Side-chain edits in a minibinder against an OmpA family protein

A tyrosine on one strand of the target, an OmpA family protein from Spirosoma, offered its aromatic ring to the third helix of a 64-residue minibinder. All structures described here were predicted, and every verdict on binding was computed from them rather than measured.

Target sequence: MFTPISLYFPLNEANYINTGETKKFFKEASGYLRKHKNRKLLVTGYTDNAGPSDVNQRLSRERANSVKQKLRKSGIRTDQITVVAKGEKDPKYSNDTREGRKANRRVSVVVQ

Starting binder: MNINDLSNEELIALFKKNGYGEKYKLTIEQIAKAKAVVEKVHKEAPMAFSDEIQFMQMLIADEQ

This is the structural model for those sequences.
């Protein structure tokens, strides 16, 4: 039912850029999760492969937690949100190009 | 639908509908540049339309 959504962070911004699409996703997910107490959101943070792994792990967790807070403000219960920090692991795009590295710097939100 | 189904002018209109133009300056040049990046990334792994829009807006914000 829900297509996963990705959220991208501008280089010097602590938060992703909100859009009509992200607002719609959060609103609909909130209503769905309210009706389905056994369902959860998986919020996964990723980085590119630049820099030390422990820094990337921390950064990915910070980004995922930022998204978690937005989800809570949308009315989603904390016990229905799981945060995973992947750092640079499991890249979806090439880390060999600037464009691929930008695309790896994201947070993924999936209804499980 | 994907970003290639929309003209640069239609993309600007969509971004303004999202409230994007209030915080960030939008030009045809910025849209074309961001679109080219998305096309490159999409070839590596397909990106859903909503993700393409979010990514374009992030790219434009990074250039401000």
């Amino acid at each position: 039912m829900f297509t996963p959504i990705s959220l991208y962070f501008p280089l010097n911004e602590a938060n992703y850029i909100n859009t009509g699409e992200t607002k719609k996703f959060f609103k609909e997910a909130s209503g769905y999760l309210r009706k389905h107490k056994n369902r959860k959101l998986l919020v996964t943070g990723y980085t590119d492969n630049a820099g030390p792994s422990d820094v990337n792990q921390r950064l990915s967790r910070e980004r995922a937690n930022s998204v978690k807070q937005k989800l809570r403000k949308s009315g989603i219960r904390t016990d229905q949100i799981t945060v995973v920090a992947k750092g640079e692991k499991d890249p979806k795009y090439s880390n060999d190009t600037r464009e691929g590295r930008k695309a790896n710097r994201r947070v993924s939100v999936v209804v499980q | 639908m994907n970003i290639n189904d929309l003209s640069n002018e239609e993309l600007i209109a969509l971004f303004k509908k999202n409230g994007y133009g209030e915080k960030y300056k939008l030009t045809i040049e910025q849209i074309a540049k961001a679109k080219a990046v998305v096309e490159k990334v999409h070839k590596e792994a397909p990106m859903a339309f909503s993700d393409e829009i979010q990514f374009m807006q992030m790219l434009i914000a990074d250039e401000q």

In the starting model, the target's Tyr8 met Gln54, Phe55 and Met58 of binder helix 3. On that same helix, Asp51 hydrogen-bonded to target Ser6, while Asp62 reached target Pro10, Leu11 and Lys102. Binder helix 2 and the following loop lay against the target's Tyr93 and Glu99, and an earlier binder loop touched target Ile17. At each step, a script made edits to the best design so far, called the current lead.

The first step combined Y24F and A61E, and the predicted binding call was about unchanged. In the binder's loop, Phe24 let go of target Ile17, while position 61 on helix 3 moved from target Pro10 to Ile17, which binder Met58 also reached. These exchanges may have offset one another. The starting design remained the current lead.

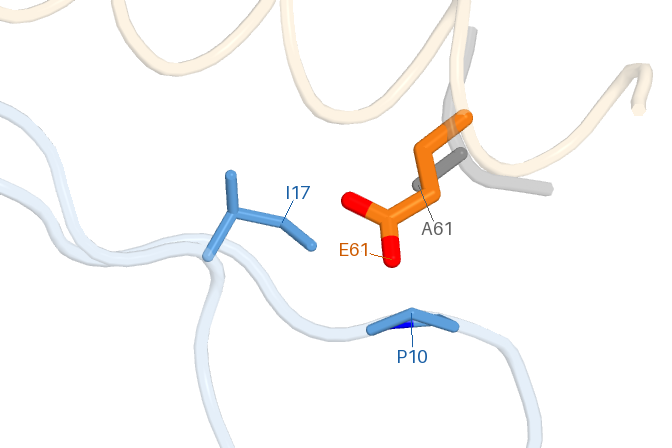
A61E near target Pro10 and Ile17, with the old side chain in gray, the new one in orange and target residues in blue. These views use one predicted model apiece and draw its polar contacts as dashes; some don't hold up in repeat predictions, and the text doesn't count them.

The Y20E and D51Y mutant looked like a setback in the prediction. Binder Glu20 still touched target Ile17, but Tyr51 traded the aspartate's hydrogen bonds to target Ser6 for contacts with Pro4 and Ile5. A bulky ring may have suited that spot less well than a short polar group, although placing a charge beside the nonpolar Ile17 could also have mattered.

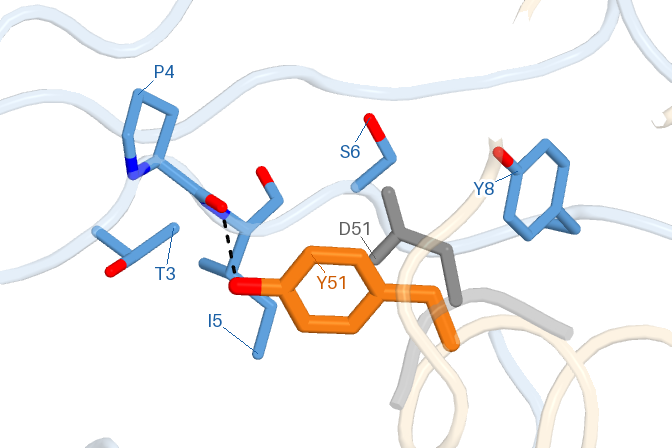
D51Y beside target Pro4, Ile5 and Ser6.

Against the target, the variant with E44D, A61G and D62N was predicted to perform far worse than the current lead. It could not be placed reliably, so only the earlier contacts offered clues. Binder Glu44 had hydrogen-bonded to the backbone of target Ser94, Ala61 had rested on target Pro10, and Asp62 had paired with target Lys102. Shorter reach, a helix loosened by glycine and a missing charge were all plausible costs.

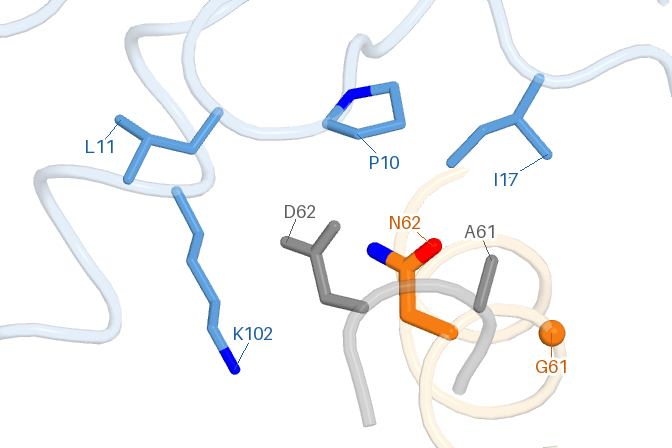
D62N and A61G with target Pro10, Leu11, Ile17 and Lys102.

The Y20L, F55R and D62A variant was dropped, with much weaker predicted binding. No dependable model of the complex emerged. Arginine put a positive charge where the binder's Phe55 had lain against target Tyr8, Lys102 and Ala103, and alanine removed the carboxylate that had paired with the same lysine. Either seemed unfavorable, but neither could be separated from the loss of the ring beside target Ile17.

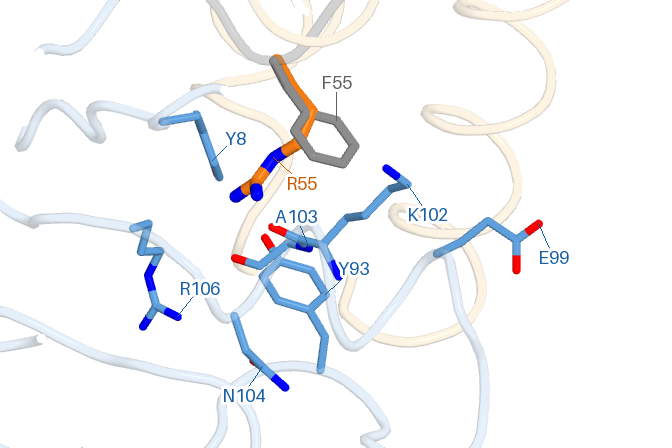
F55R, laid onto the earlier design's pose, among target Tyr8, Glu99, Lys102 and Ala103.

Set against the current lead, the V41A and D51P variant was expected to bind far more weakly, and its position on the target was uncertain. Binder Val41, on helix 2, had touched target Tyr93, Glu99 and Ala103, a surface that alanine would cover less fully. Proline could not reproduce the side-chain hydrogen bonds from binder Asp51 to target Ser6, and might also have altered the start of helix 3.

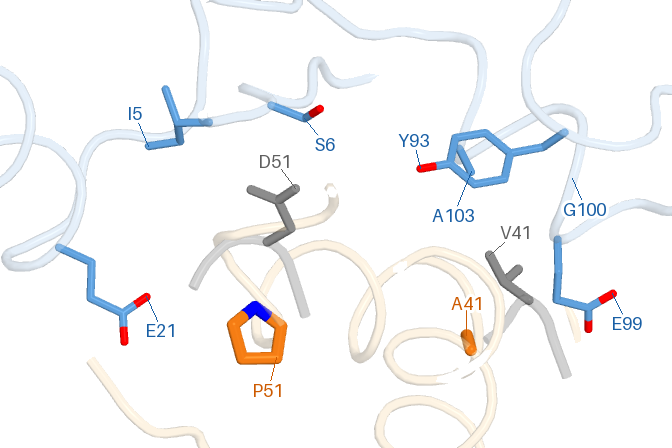
V41A and D51P with target Ser6, Tyr93, Glu99 and Ala103.

In the computational screen, F55N was predicted to weaken binding greatly. This edit alone left the binder without a credible placement. Asparagine is small and polar, so the result suggested that the interface depended on a large, mostly nonpolar side chain lying against target Tyr8, Ala103 and the aliphatic stem of Lys102.

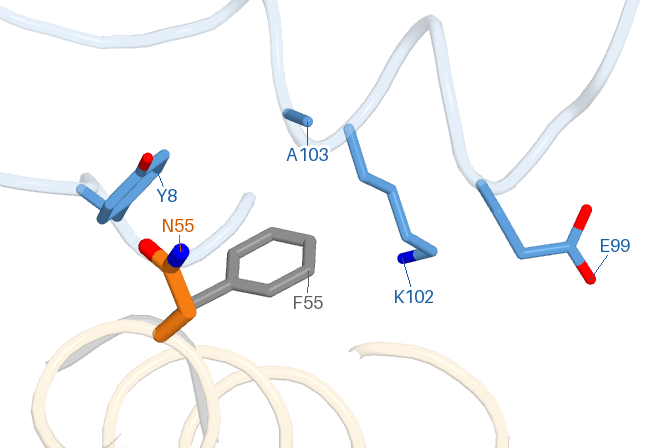
F55N, superimposed on the earlier design's pose, with target Tyr8, Glu99, Lys102 and Ala103.

For Y20F with E63W, the predicted binding call was an improvement, and both edits were carried forward. Binder Phe20 stayed on target Ile17, whereas Trp63 gave up a salt bridge to target Arg98 and found no steady partner. The edited residues' own contacts therefore did not explain the gain. It may have arisen indirectly, since binder Lys23 now formed a salt bridge, and Tyr24 a hydrogen bond, with target Glu13.

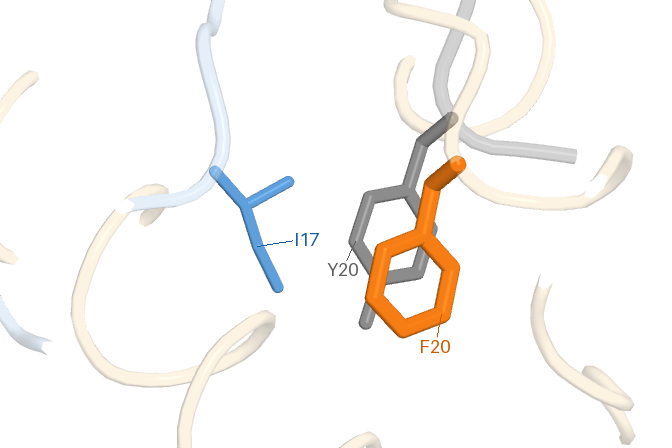
Y20F next to target Ile17.

The Q54L mutant looked like an improvement in the prediction and became the current lead. Binder Gln54 had hydrogen-bonded to the backbone of target Tyr8 and Ile17. Leucine gave up those bonds and settled among target Ile5, Tyr8, Ile17 and Glu21. This largely nonpolar patch apparently gained more from hydrophobic packing than from an amide, which must shed water before it can bond.

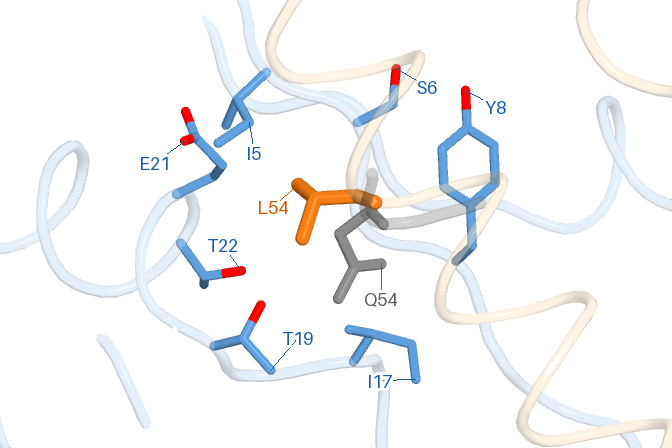
Q54L among target Ile5, Tyr8, Ile17 and Glu21.

Against the target, the K23L, A45V and L54S variant was computed to perform worse than the current lead. Binder Leu23 lost the salt bridge to target Glu13, and the small Ser54 touched only target Tyr8. Binder Val45 kept alanine's contacts with target Lys92 and Tyr93, which made the other two edits the likelier causes.

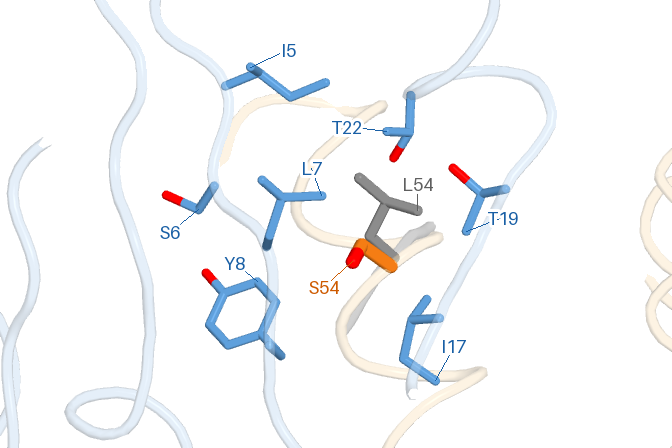
L54S with target Ile5, Tyr8, Ile17 and Thr19.

The F55L variant was one to drop, as it was modelled to bind the target less well. Binder Leu55 still met target Tyr8 and Ala103 but no longer reached Lys102, which also lost its contact with binder Leu59. Unlike asparagine, leucine preserved the docked arrangement, yet hydrophobicity alone seemed unable to replace the breadth of an aromatic ring.

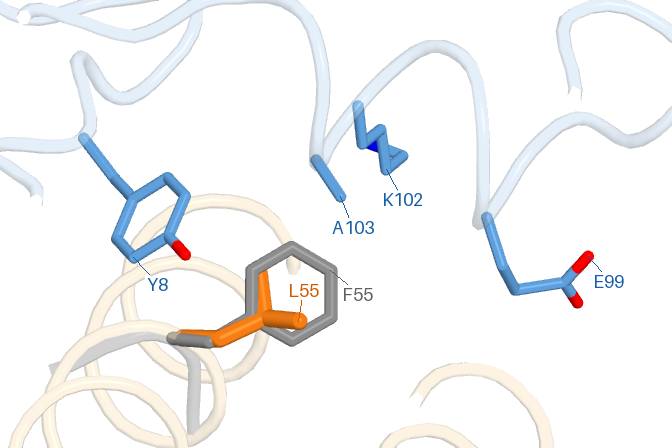
F55L beside target Tyr8, Lys102 and Ala103.

Compared with the current lead, the L54M, Q57V and D62E variant was predicted to bind far more weakly. Binder Met54 left target Ile5 and Ile17 for Thr19 and Thr22, and binder Val57 could not keep glutamine's hydrogen bond to target Thr19. The longer Glu62 of the binder retained the salt bridge to target Lys102 and added one to Arg105, but stopped packing against Leu11. The extra charge pairing evidently did not make up for the combined losses, which included the loop's bonds to target Glu13.

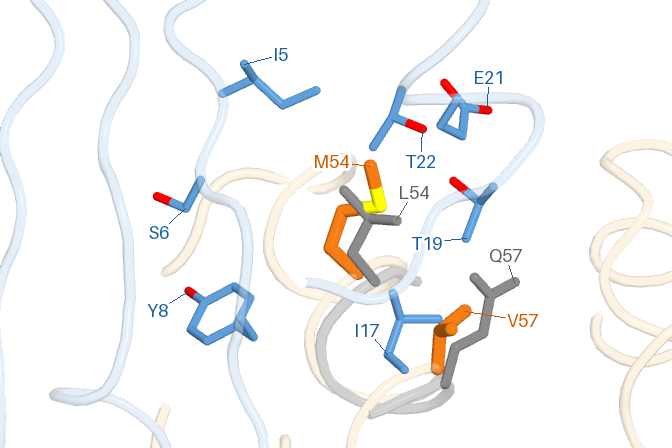
L54M and Q57V with target Ile5, Tyr8, Ile17, Thr19 and Thr22.

In the screen, N18S, Y24R and E44Y together were predicted to weaken binding sharply, and no trustworthy pose was found. All three replaced hydrogen-bonding residues: binder Asn18 had bonded to target Gly20, Tyr24 to target Glu13, and Glu44 to target Ser94. The first bond ran between backbones and could in principle have survived a serine, but the loss could not be assigned to any one edit.

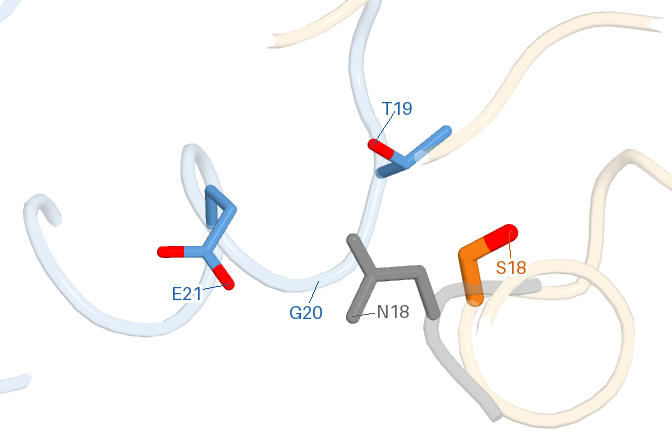
N18S, laid onto the earlier design's pose, near target Thr19, Gly20 and Glu21.

For Y24F with F55L, the computed call was weaker binding than the current lead. Lacking a hydroxyl, binder Phe24 lost the hydrogen bond to target Glu13 and lay against Ile17, and the neighboring salt bridge from binder Lys23 disappeared. Binder Leu55 touched only target Tyr8. Because F55L had already been unfavorable alone, the share due to Y24F remained unclear.

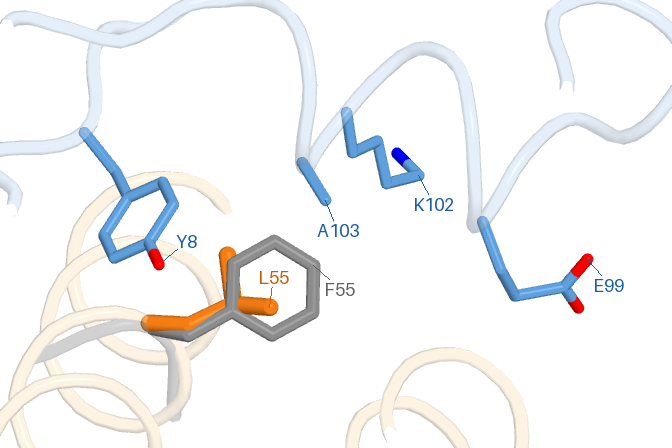
F55L with target Tyr8, Glu99, Lys102 and Ala103.

The mutant carrying E52Q, F55Y and M56A looked like an advance in the prediction, and all three edits entered the current lead. Binder Tyr55 kept the ring's contacts with target Tyr8, Lys102 and Ala103 and added a hydrogen bond to the backbone of target Glu99. That bond was the most visible explanation. Binder positions 52 and 56 had no lasting target contact before or after, although their edits could have acted through the helix itself.

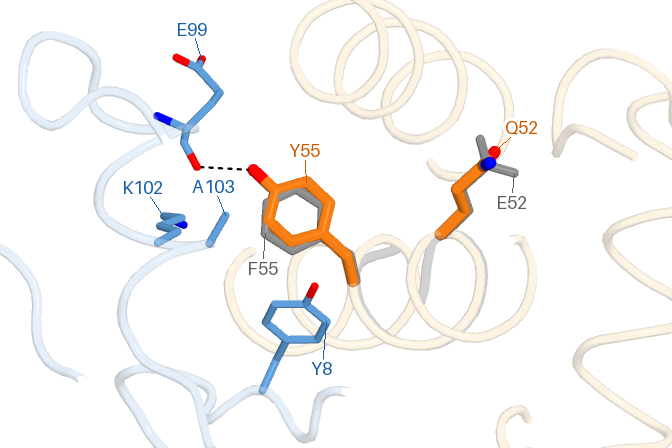
F55Y and E52Q with target Tyr8, Glu99, Lys102 and Ala103.

Against the target, the K40H, L54Y and Y55I variant was expected to perform far worse than the current lead, and its binding mode was unresolved. Binder Lys40 had only grazed target Glu99, so the helix 3 edits were the stronger suspects. Tyrosine may have been too large for leucine's place between target Ile5 and Ile17, while isoleucine at binder position 55 removed both the ring and its hydroxyl.

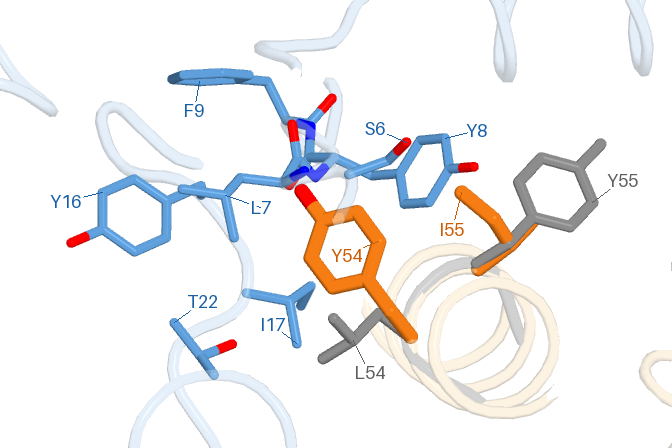
L54Y and Y55I, superimposed on the earlier design's pose, near target Leu7, Tyr8, Tyr16 and Ile17.

The L54I variant was dropped, with poorer predicted binding. Binder Ile54 kept target Ile5, Tyr8 and Glu21 but exchanged Ile17 for Thr22. Farther along the helix, binder Gln57 also lost target Ile17, and Ala61 lost target Pro10. Since leucine and isoleucine are isomers, the result pointed to shape, with branching next to the backbone probably fitting less well.

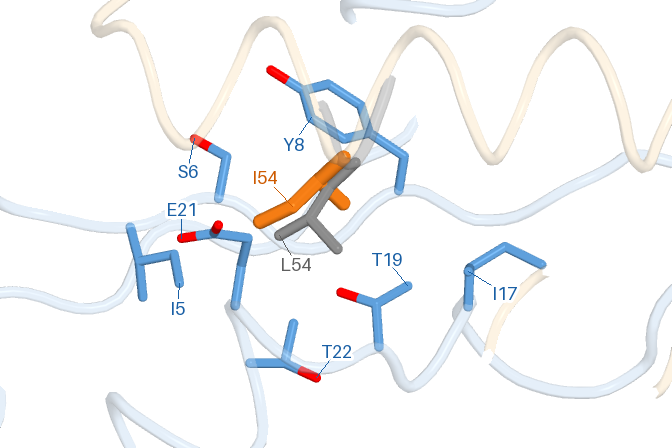
L54I among target Ile5, Tyr8, Ile17, Glu21 and Thr22.

Relative to the current lead, the A48I and D62T variant was modelled to bind much more weakly. Binder Ile48 only brushed target Thr3 and Pro4, little more than alanine had done. Binder Thr62 stayed against target Pro10 but lost the backbone hydrogen bond to Leu11 and the salt bridge to Lys102. The missing carboxylate, which had linked a target loop to a target helix, was the more likely cause.

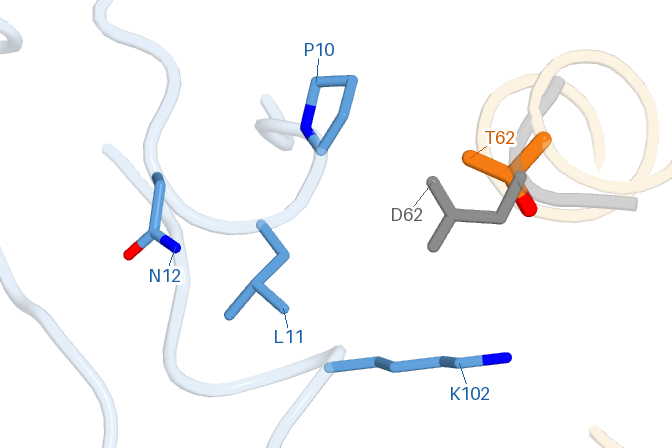
D62T beside target Pro10, Leu11 and Lys102.

In the computational screen, I53V was predicted to leave binding essentially unchanged, and it was not carried forward. Both side chains rested against target Glu21 from binder helix 3, which suggested that the additional carbon of isoleucine contributed little there.

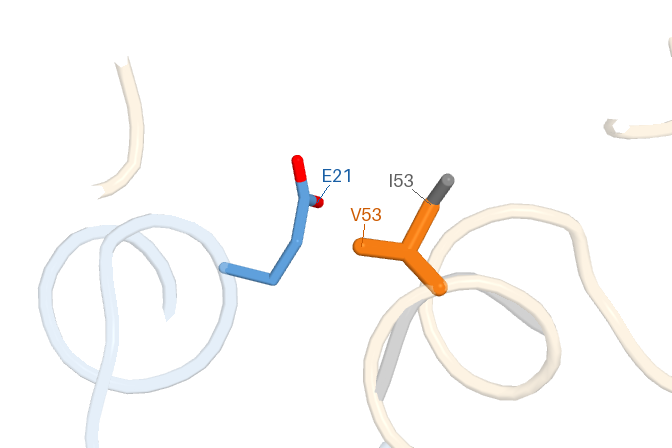
I53V next to target Glu21.

For A45D with Q57K, the predicted call was far weaker binding than the current lead. Binder Asp45 remained against target Tyr93, putting a charge where a methyl group had met the ring. Binder Lys57 gained a salt bridge to target Glu21 but lost the hydrogen bond to Thr19 and the contact with Ile17. Either edit could have been costly, and the binder's bonds to target Gly20 from Asn18 and to target Glu13 from Lys23 vanished as well.

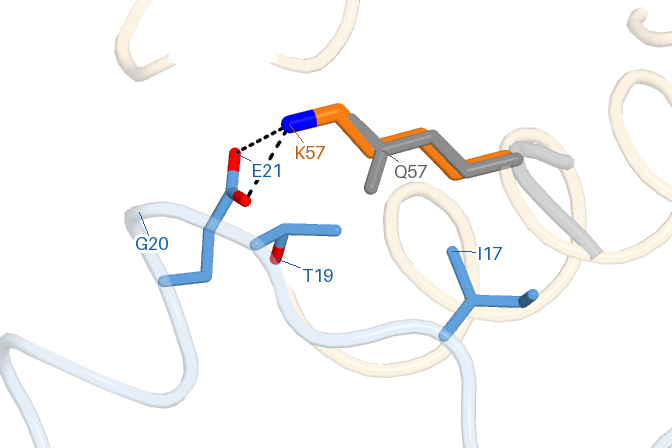
Q57K with target Ile17, Thr19, Gly20 and Glu21.

The best design overall carried Y20F, E52Q, Q54L, F55Y, M56A and E63W. Its interface was modelled with confidence, and it was predicted to bind far better than the starting design.

Final binder: MNINDLSNEELIALFKKNGFGEKYKLTIEQIAKAKAVVEKVHKEAPMAFSDQILYAQMLIADWQ

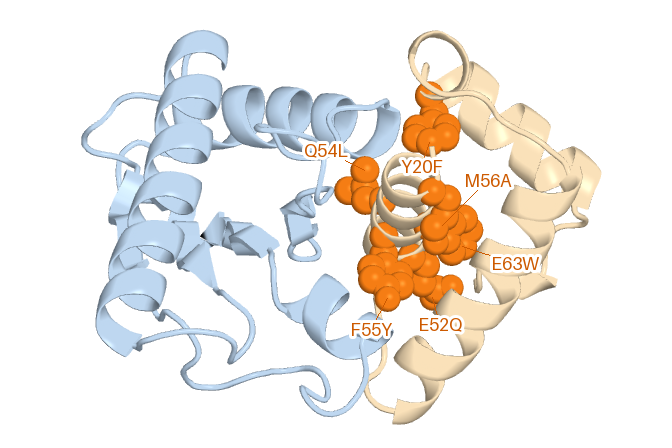
The final complex, with the target in pale blue, the binder in pale orange and the side chains that differ from the start as orange spheres.

Taken together, the predictions favored a binder whose third helix packed closely around target Tyr8. Binder position 54 did best with leucine, which also reached target Ile5 and Ile17. Glutamine and isoleucine were poorer in direct comparisons, and serine, methionine and tyrosine appeared only in losing combinations. Position 55 favored an aromatic ring against target Tyr8, Lys102 and Ala103, with tyrosine also able to bond to the backbone of Glu99. Position 62 appeared to need aspartate for target Leu11 and Lys102, since every variant that replaced it, even with glutamate, fared far worse, although each carried other edits.

Around this core, with less direct evidence, the predictions favored keeping binder Asp51 on target Ser6, Gln57 on target Thr19, Lys23 and Tyr24 on target Glu13, and the nonpolar Val41 and Ala45 on target Tyr93. Binder position 53 accepted either isoleucine or valine. The changes to avoid were those that put small or charged side chains into the nonpolar center, or that gave up close packing and established hydrogen bonds in return for a new salt bridge.